Shaping a nanobody against a Bacteroides PglD N-terminal domain-containing protein

The nanobody covers a surface made mostly of loops on its target, a PglD N-terminal domain-containing protein from Bacteroides. Alanine, isoleucine and proline side chains lie there among charged residues and exposed backbone. Every structure and outcome described here comes from computational prediction, not measurement.

Target sequence: MYQRSRKSMGEAKTALIGSGDFAEQVADLGRESEIEVVGMFDGNRPKGSLVAGIPVLGNDDDVEPMFKDGVFDAIFICIGYARFDLKQKLYERFVGKVPMATIIHPTAVINPSARIGQNVLISECAIISKDCIIEDNVSIMPAALLSHEAHIGKHCFIAGRTAMAGKVTIGERSFIGLNSSIRDHVTIGHDATVGMGSVVTKDVADFDTVFGNPAKSRNKTRNDMNNNVLNNLTLGG

Starting nanobody: QLQLVESGGGLVQAGGSMRLSCAASRNVAFFYMGWHRQAPGKQRELVAKIFGRITDYADSVKGRFTISRDNTKNTVYLQMNSLKVEDTAVYYCAAALSYFGDDYWGQGTQVTVSS

The predicted pose of the binder on its target:
């Protein structure tokens, strides 16, 4: 009886970079996506300690040597939306040196024409429509809808239930908050922030933060918002 | 650093079937994997690609060819059914970590479909 040779007993082994709440979510999603998580790297935790039953293998300096030793086949960078600088820095450190997994939940619906990079997370019930481009290191959270020809730049975080219409473009290191709606043909710049529940009807400038329905500029950077408003508000995701 | 070796090619009668294999030198679970072909005097063309559970095919082979993978064996397959003379080509296995990154290529395997 042929059982599951394609799902395989020797599934590719993945090590997570990071061990916080997002890493635990990724580990859980990985189990549903036939990804074996064998360890985590986090310099702020003792080597050998367990996080949700997964051993901490060491810090970032241990990643390349342990990859060469065959401990794992790929990494996945589990830095969410709190530290885009770190998310990018870790990607740049390891790209081209250690393979990076892309993790796609079985319930996600993905058009075959989609172009997907490495270190991409596509969560439960997400919909990726015709000719979408999802660059490296993008996280797409549950139930997000990317309509045709959406283009998501590197290191973006697309929070749950975001609905974007066709031909939306989002620049690098941008955050799209929980349950936001984005009009067709809107361009959202790099390092931009869209607050949860926003209805974006116009382009968003680089580094800007917008909230509301219709979304309006706060004329502040993400860093400005993090030190004040964002520390007191949930961005969603 | 990634080596791909195709096998399974040869001579087959039109209407027949054949399965190609592409053995990778390392784990390729996270790679875009694909089969391309080049007929005499023609440009190399994509035949099929697989990324995770996502597959896509050239129109000329839809319904006849199936790409699959076995990650425990680091191997990608192309099952070719209802072969036609026009399927005659050298078939190449290819891999890439990112849709936007550089490809790795095998040396190719000849498939000849006789009428």
């Amino acid at each position: 009886m042929y059982q599951r040779s394609r799902k395989s007993m020797g599934e590719a082994k993945t090590a997570l970079i990071g061990s916080g709440d997002f890493a635990e979510q990724v580990a859980d999603l990985g189990r549903e996506s036939e990804i074996e998580v064998v360890g985590m790297f986090d310099g702020n935790r003792p080597k050998g300690s367990l996080v949700a039953g997964i051993p901490v293998l060491g810090n970032d300096d241990d990643v390349e040597p342990m990859f060469k030793d065959g401990v794992f086949d790929a990494i996945f960078i589990c830095i969410g939306y709190a530290r885009f600088d770190l998310k990018q820095k870790l990607y740049e450190r390891f790209v081209g040196k250690v393979p990076m997994a892309t993790i796609i939940h079985p319930t996600a619906v993905i058009n075959p024409s989609a172009r997907i990079g490495q270190n991409v997370l596509i969560s439960e019930c997400a919909i990726i429509s015709k000719d979408c481009i999802i660059e490296d290191n993008v996280s797409i959270m549950p139930a997000a809808l990317l309509s045709h020809e959406a283009h998501i730049g590197k290191h973006c975080f697309i929070a749950g239930r975001t609905a974007m219409a066709g031909k939306v473009t989002i620049g690098e290191r941008s955050f799209i908050g929980l349950n936001s709606s984005i009009r067709d043909h809107v361009t959202i710049g790099h390092d931009a922030t869209v607050g949860m529940g926003s209805v974006v009807t116009k382009d968003v400038a680089d580094f800007d933060t917008v909230f509301g329905n219709p979304a309006k500029s706060r004329n502040k950077t993400r860093n400005d918002m993090n030190n004040n408003v964002l520390n007191n508000l949930t961005l969603g995701g | 650093q990634l080596q791909l070796v195709e096998s399974g090619g040869g001579l087959v009668q039109a209407g027949g079937s054949m399965r190609l294999s592409c053995a990778a030198s390392r784990n390729v679970a996270f790679f875009y994997m694909g089969w391309h072909r080049q007929a005499p005097g023609k440009q190399r063309e994509l035949v099929a690609k697989i990324f995770g559970r996502i597959t896509d095919y050239a129109d000329s082979v839809k319904g006849r060819f199936t790409i699959s993978r076995d990650n425990t064996k680091n191997t990608v397959y192309l099952q070719m059914n209802s072969l036609k003379v026009e399927d005659t080509a050298v078939y190449y296995c290819a891999a890439a970590l990112s849709y936007f990154g550089d490809d790795y290529w095998g040396q190719g395997t000849q498939v000849t479909v006789s009428s």

Numbering runs sequentially along each chain rather than by an antibody scheme. Target residues are marked as such, and all others belong to the nanobody, whose binding loops are CDR1, CDR2 and CDR3.

1. Is binding to the target preserved in the F30Y+I54G+T55L variant? Result: No, predicted binding is greatly reduced. In the starting design, Phe30 of CDR1 nestles against target Ala12, Ile35, Ala74 and Ala101. In CDR2, Ile54 lies against target Ile110 and Pro112, and Thr55 grazes that proline. The variant cannot be placed reliably on the target. Losing the Ile54 side chain may contribute, but no mutation is isolated.

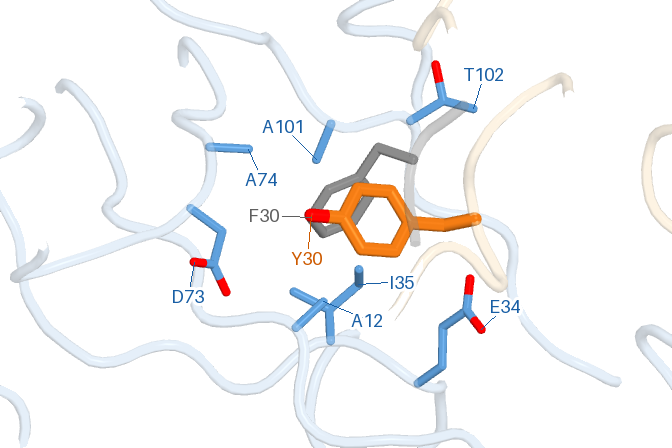
F30Y near target Ala12, Ile35, Ala74 and Ala101, with the old side chain gray, the new one orange and target residues blue. Only one of the repeated predictions is pictured each time, with dashes for its possible hydrogen bonds; the discussion ignores those that don't recur across predictions.

2. Is binding enhanced by F30W+Y32L+R53Y? Result: No, it is predicted to be diminished. Trp30 loses contact with target Ile35. In CDR1, Leu32 gives up Tyr32's packing against target Ile116 and its hydrogen bond to that residue's backbone. In CDR2, Tyr53 trades arginine's hydrogen bonds to the backbone of target Pro106 and Ala108 for contact with target Ser8.

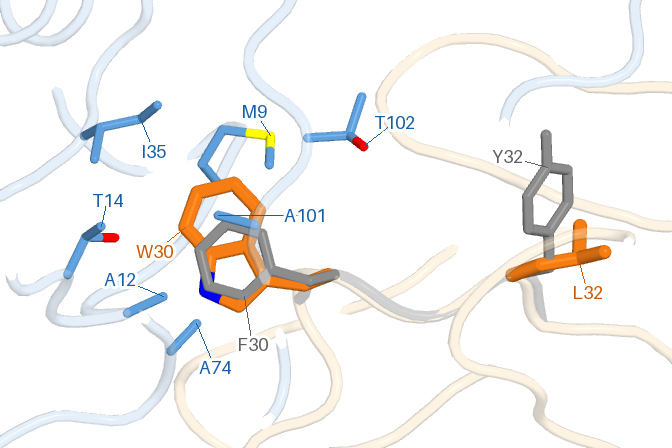
F30W+Y32L near target Ala12, Ile35, Ala74 and Ala101.

3. Does I54W+T55V+D56E at least match the best design so far? Result: No, its predicted binding falls short. Trp54 keeps target Ile110 but exchanges target Pro112 for Ile104. Asp56 of CDR2 rests against that proline, whereas Glu56 only brushes it, as does either residue at 55. Looser packing around the proline may explain the decline.

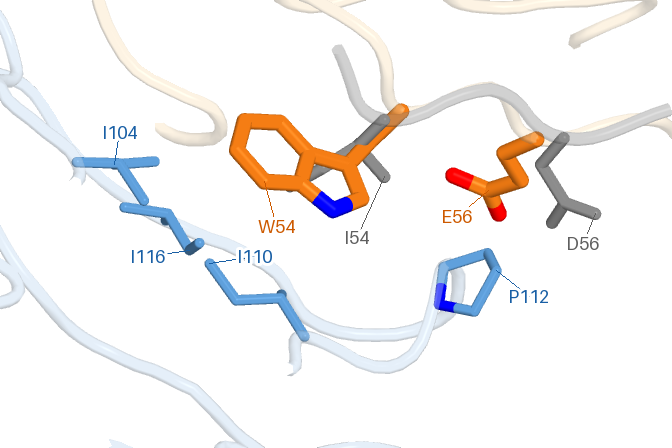
I54W+D56E beside target Ile104, Ile110 and Pro112.

4. Could N27L+R53Y+Y99K boost affinity for the target? Result: No, modelled binding drops sharply. No dependable complex emerges. The mutations replace Asn27 of CDR1, which meets target Ala12 and Asp73, the backbone-binding Arg53, and Tyr99 of CDR3, which lies against and hydrogen-bonds to target Arg115. A lysine beside that arginine could be repelled.

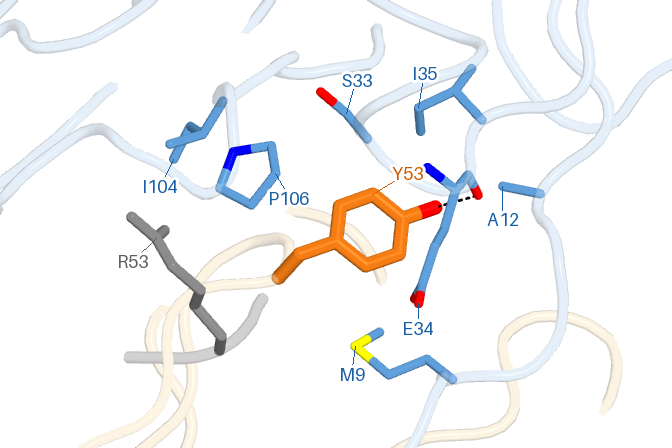
R53Y with target Ala12, Ile35, Ile104 and Pro106.

5. Is binding preserved in R53G+Y99W? Result: Yes, it is essentially preserved in the prediction. Gly53 loses arginine's bonds to the target backbone, and Tyr32 stops packing against target Ile116. Trp99 still leans on target Arg115 and adds a backbone-to-backbone hydrogen bond with target Ile116. Gains may offset losses, so Arg53 appears dispensable in this setting. Neither mutation is kept.

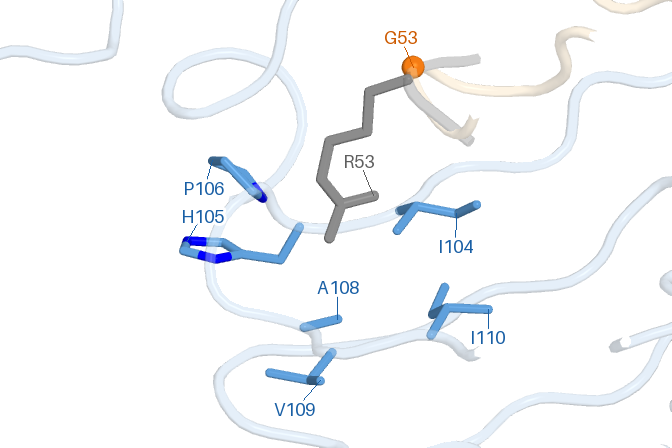
R53G near target His105, Pro106 and Ala108.

6. Does A29F+F51N+R53L enhance binding? Result: No, computed binding is greatly diminished. The variant finds no convincing binding position. Ala29 of CDR1, which only skims target Ala12, becomes bulky, while Phe51 of CDR2, which sits against target Thr102 and Ile116, becomes small and polar. Leu53 cannot make arginine's side-chain hydrogen bonds. Any of these could contribute.

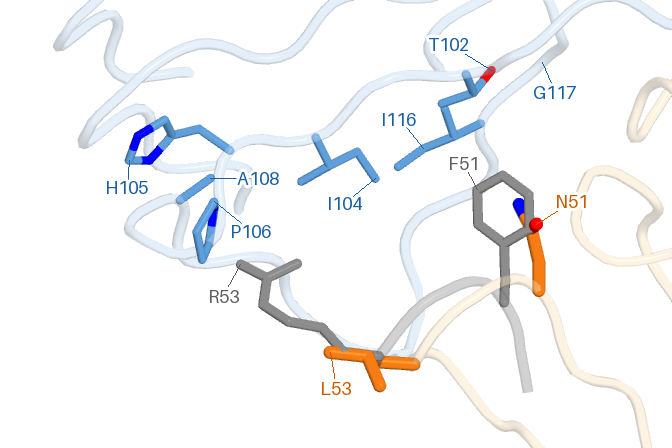
F51N+R53L near target Thr102, Pro106, Ala108 and Ile116.

7. With the best design so far as the bar, does L97E+Y99H clear it? Result: No, it is predicted to fall far short. Before mutation, Leu97 of CDR3 contacts target Pro99, and Tyr99 contacts target Arg115. Afterward, the nanobody's placement is uncertain. A charge against the nonpolar proline may be costly, and histidine offers the arginine a smaller ring.

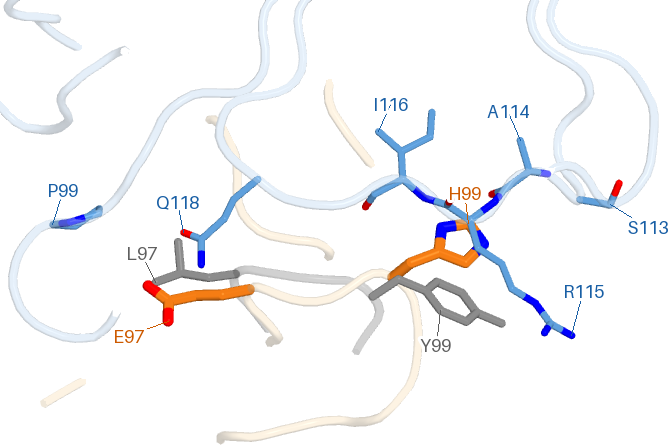
L97E+Y99H laid onto the earlier design's pose, near target Pro99, Arg115 and Gln118.

8. Could Y32I+R53A+I54L strengthen binding? Result: No, it is expected to weaken it severely. Ile32 lacks the hydroxyl that bonds to target Ile116, Ala53 cannot replace arginine's bonds to target Pro106 and Ala108, and Leu54 reshapes the side chain facing target Ile110 and Pro112. Without a trustworthy model of the complex, the cause remains open.

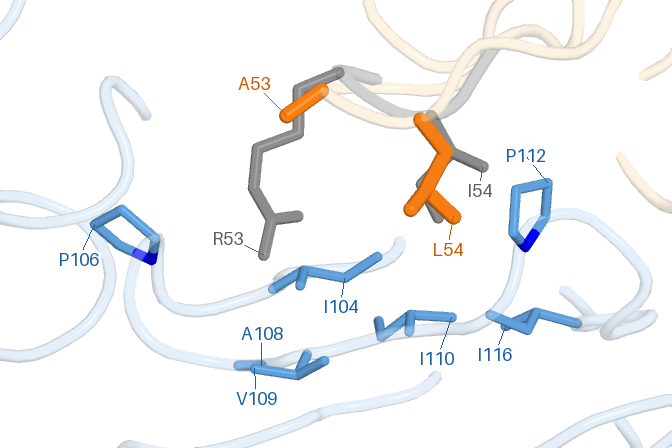
R53A+I54L near target Pro106, Ala108, Ile110 and Pro112.

9. Does F51L+G101K preserve binding? Result: Yes, predicted binding is about the same. Leu51 loses phenylalanine's contact with target Thr102 and only grazes target Ile116. In CDR3, Lys101 brushes target Val95 and Gln118, where glycine has no stable partner. Tyr99 gains a backbone bond with target Ile116, perhaps compensating. The starting design remains the best so far.

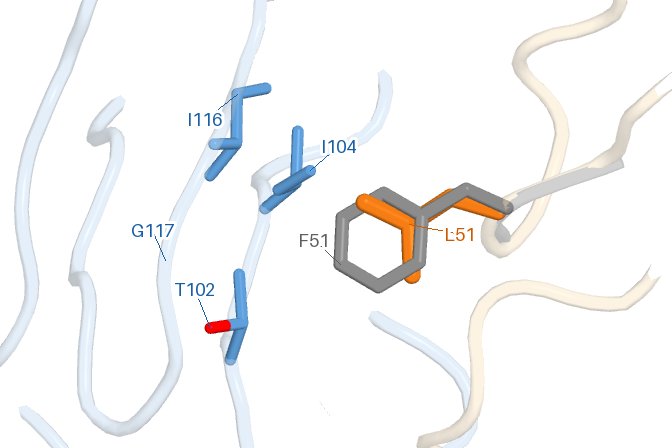
F51L beside target Thr102 and Ile116.

10. Is binding enhanced by F30T+T55K+Y99W? Result: Yes, the prediction shows it enhanced. Thr30 keeps only target Ala101 among phenylalanine's partners, and Lys55, like threonine, hardly reaches target Pro112. Trp99 stays against target Arg115 and again gains the backbone bond with target Ile116. Elsewhere, Arg26 now meets target Phe67 and bonds to the backbone of target Asp73, and Asn71 meets target Gly10. These gains may outweigh the lost packing, and all three mutations are carried forward.

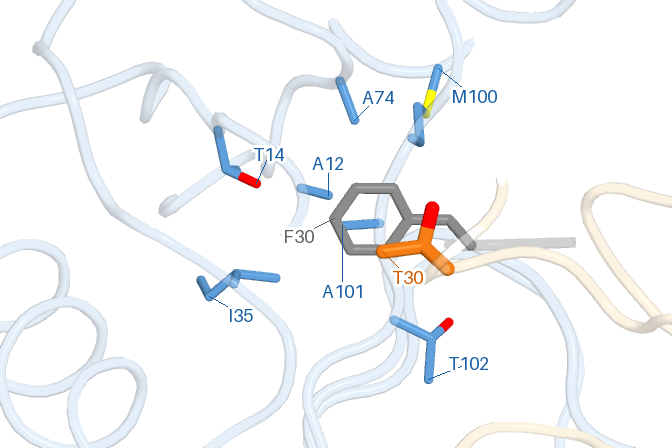
F30T near target Ala12, Ile35, Ala74 and Ala101.

11. Does A29L+L97I+S98T measure up to the best design so far? Result: No, its modelled binding falls far short. Beforehand, Ala29 lightly touches target Gly10, Ala12 and Glu34, Leu97 meets target Pro99, and Ser98 of CDR3 fits against target Gly117 and Gln118. The variant has no reliable placement. Added bulk at 29 or 98 might crowd the interface.

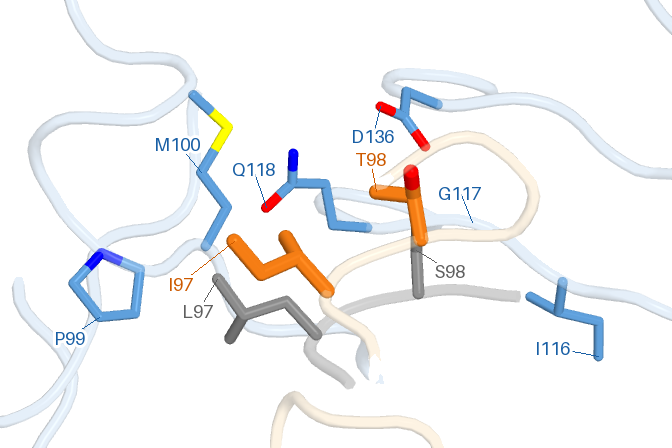
L97I+S98T near target Pro99, Gly117, Gln118 and Asp136.

12. Could T30Y+L97I+W99F boost affinity? Result: Yes, it is predicted to boost binding. Tyr30 keeps target Ala101, recovers target Ala12, Ile35 and Ala74, and hydrogen-bonds to target Thr14, suggesting that a hydroxyl-tipped ring suits this largely nonpolar patch. Ile97 reaches target Gln118 as well as Pro99, and Phe99 retains tryptophan's contacts. Arg53 gains a bond to the backbone of target His105, while Arg26 and Asn27 lose bonds to the target backbone. All three mutations are kept. Tyr30 and Ile97 also occur in variants 1 and 11, respectively, so a poor combination does not condemn each member.

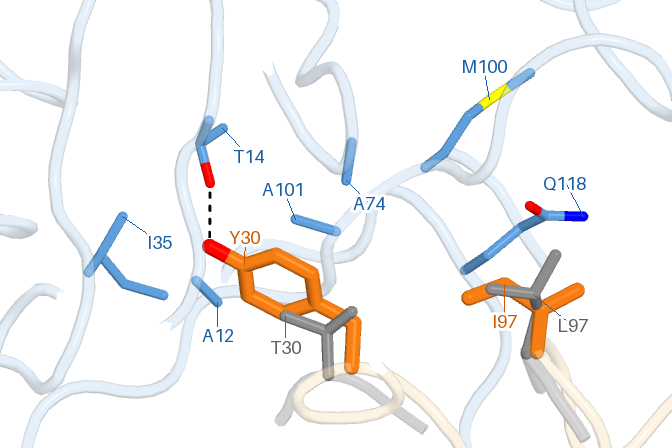
T30Y+L97I near target Thr14, Ile35, Ala101 and Gln118.

13. Is I97L+F99Y+D102P at least as good as the best design so far? Result: No, computed binding falls short. Leu97 loses target Gln118, while Tyr99 keeps phenylalanine's contacts. Position 102 of CDR3 has no lasting target contact as aspartate or proline. Yet Ser98 loses target Gln118, and Phe100 loses target Arg115 and Gly117, suggesting a shifted loop, possibly from proline's constrained backbone.

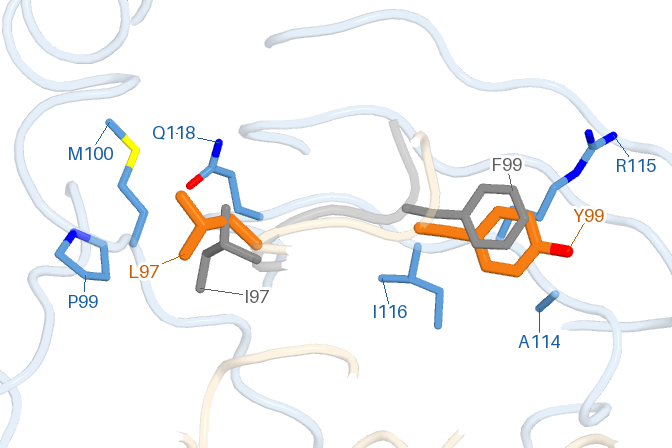
I97L+F99Y near target Pro99, Arg115, Ile116 and Gln118.

14. Is binding preserved in G52H+F99W? Result: Preserved and improved, according to the prediction. Gly52 of CDR2 has no stable partner, but His52 rests against target Ile104 and hydrogen-bonds to the backbone of target Thr102. Trp99 keeps the contacts with target Arg115 and Ile116. Histidine's polar ring offers a plausible explanation, though the larger tryptophan may also help. Both mutations are carried forward.

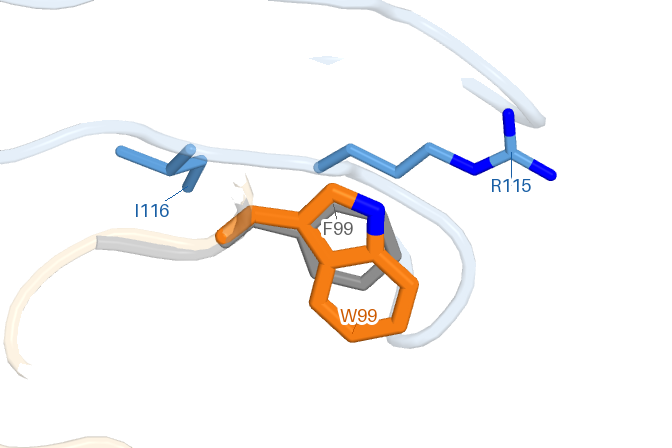
F99W beside target Arg115 and Ile116.

15. Does N27H+W99D enhance binding? Result: No, predicted binding is diminished. His27 meets target Ala12 and Asp73 just as asparagine does. Asp99 keeps its contacts with target Arg115 and Ile116, even adding a salt bridge and a hydrogen bond to the arginine. The contacts alone do not explain the loss. Perhaps a broad ring against arginine is worth more than a charge pair competing with water.

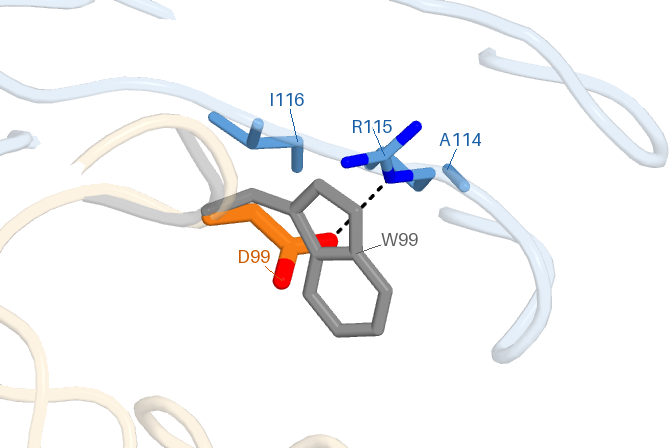
W99D beside target Ala114, Arg115 and Ile116.

The best design overall is variant 14, which carries F30Y+G52H+T55K+L97I+Y99W. It has a confidently modelled interface and is predicted to bind far better than the start.

Final sequence: QLQLVESGGGLVQAGGSMRLSCAASRNVAYFYMGWHRQAPGKQRELVAKIFHRIKDYADSVKGRFTISRDNTKNTVYLQMNSLKVEDTAVYYCAAAISWFGDDYWGQGTQVTVSS

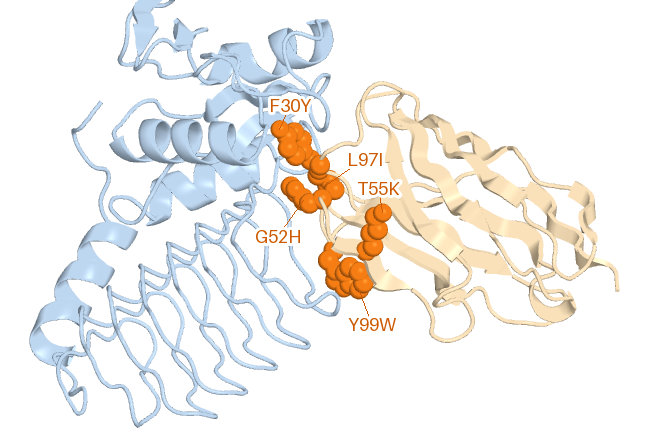
The whole final complex, with the target pale blue, the nanobody pale orange and side chains that differ from the start as orange spheres.

For this target, the predictions favor nonpolar packing combined with hydrogen bonds to exposed backbone. In CDR1, that means tyrosine at 30, covering the patch around target Ile35, and at 32, bonding to target Ile116. In CDR2, His52 and Arg53 engage the target backbone, while hydrophobic Phe51 and Ile54 supply packing, although 51 and 53 tolerate change in some combinations. In CDR3, the favored arrangement is a branched Ile97, a small Ser98 bonding to target Asp136, a large aromatic at 99 against target Arg115, and Phe100 spanning the adjoining target loops.

The predictions argue against charge at 97 or 99, added bulk at 29 or 98, aliphatic replacements for Tyr32, substitutions at Ile54, and proline at 102. Each caution rests on combined mutations, so none is established alone.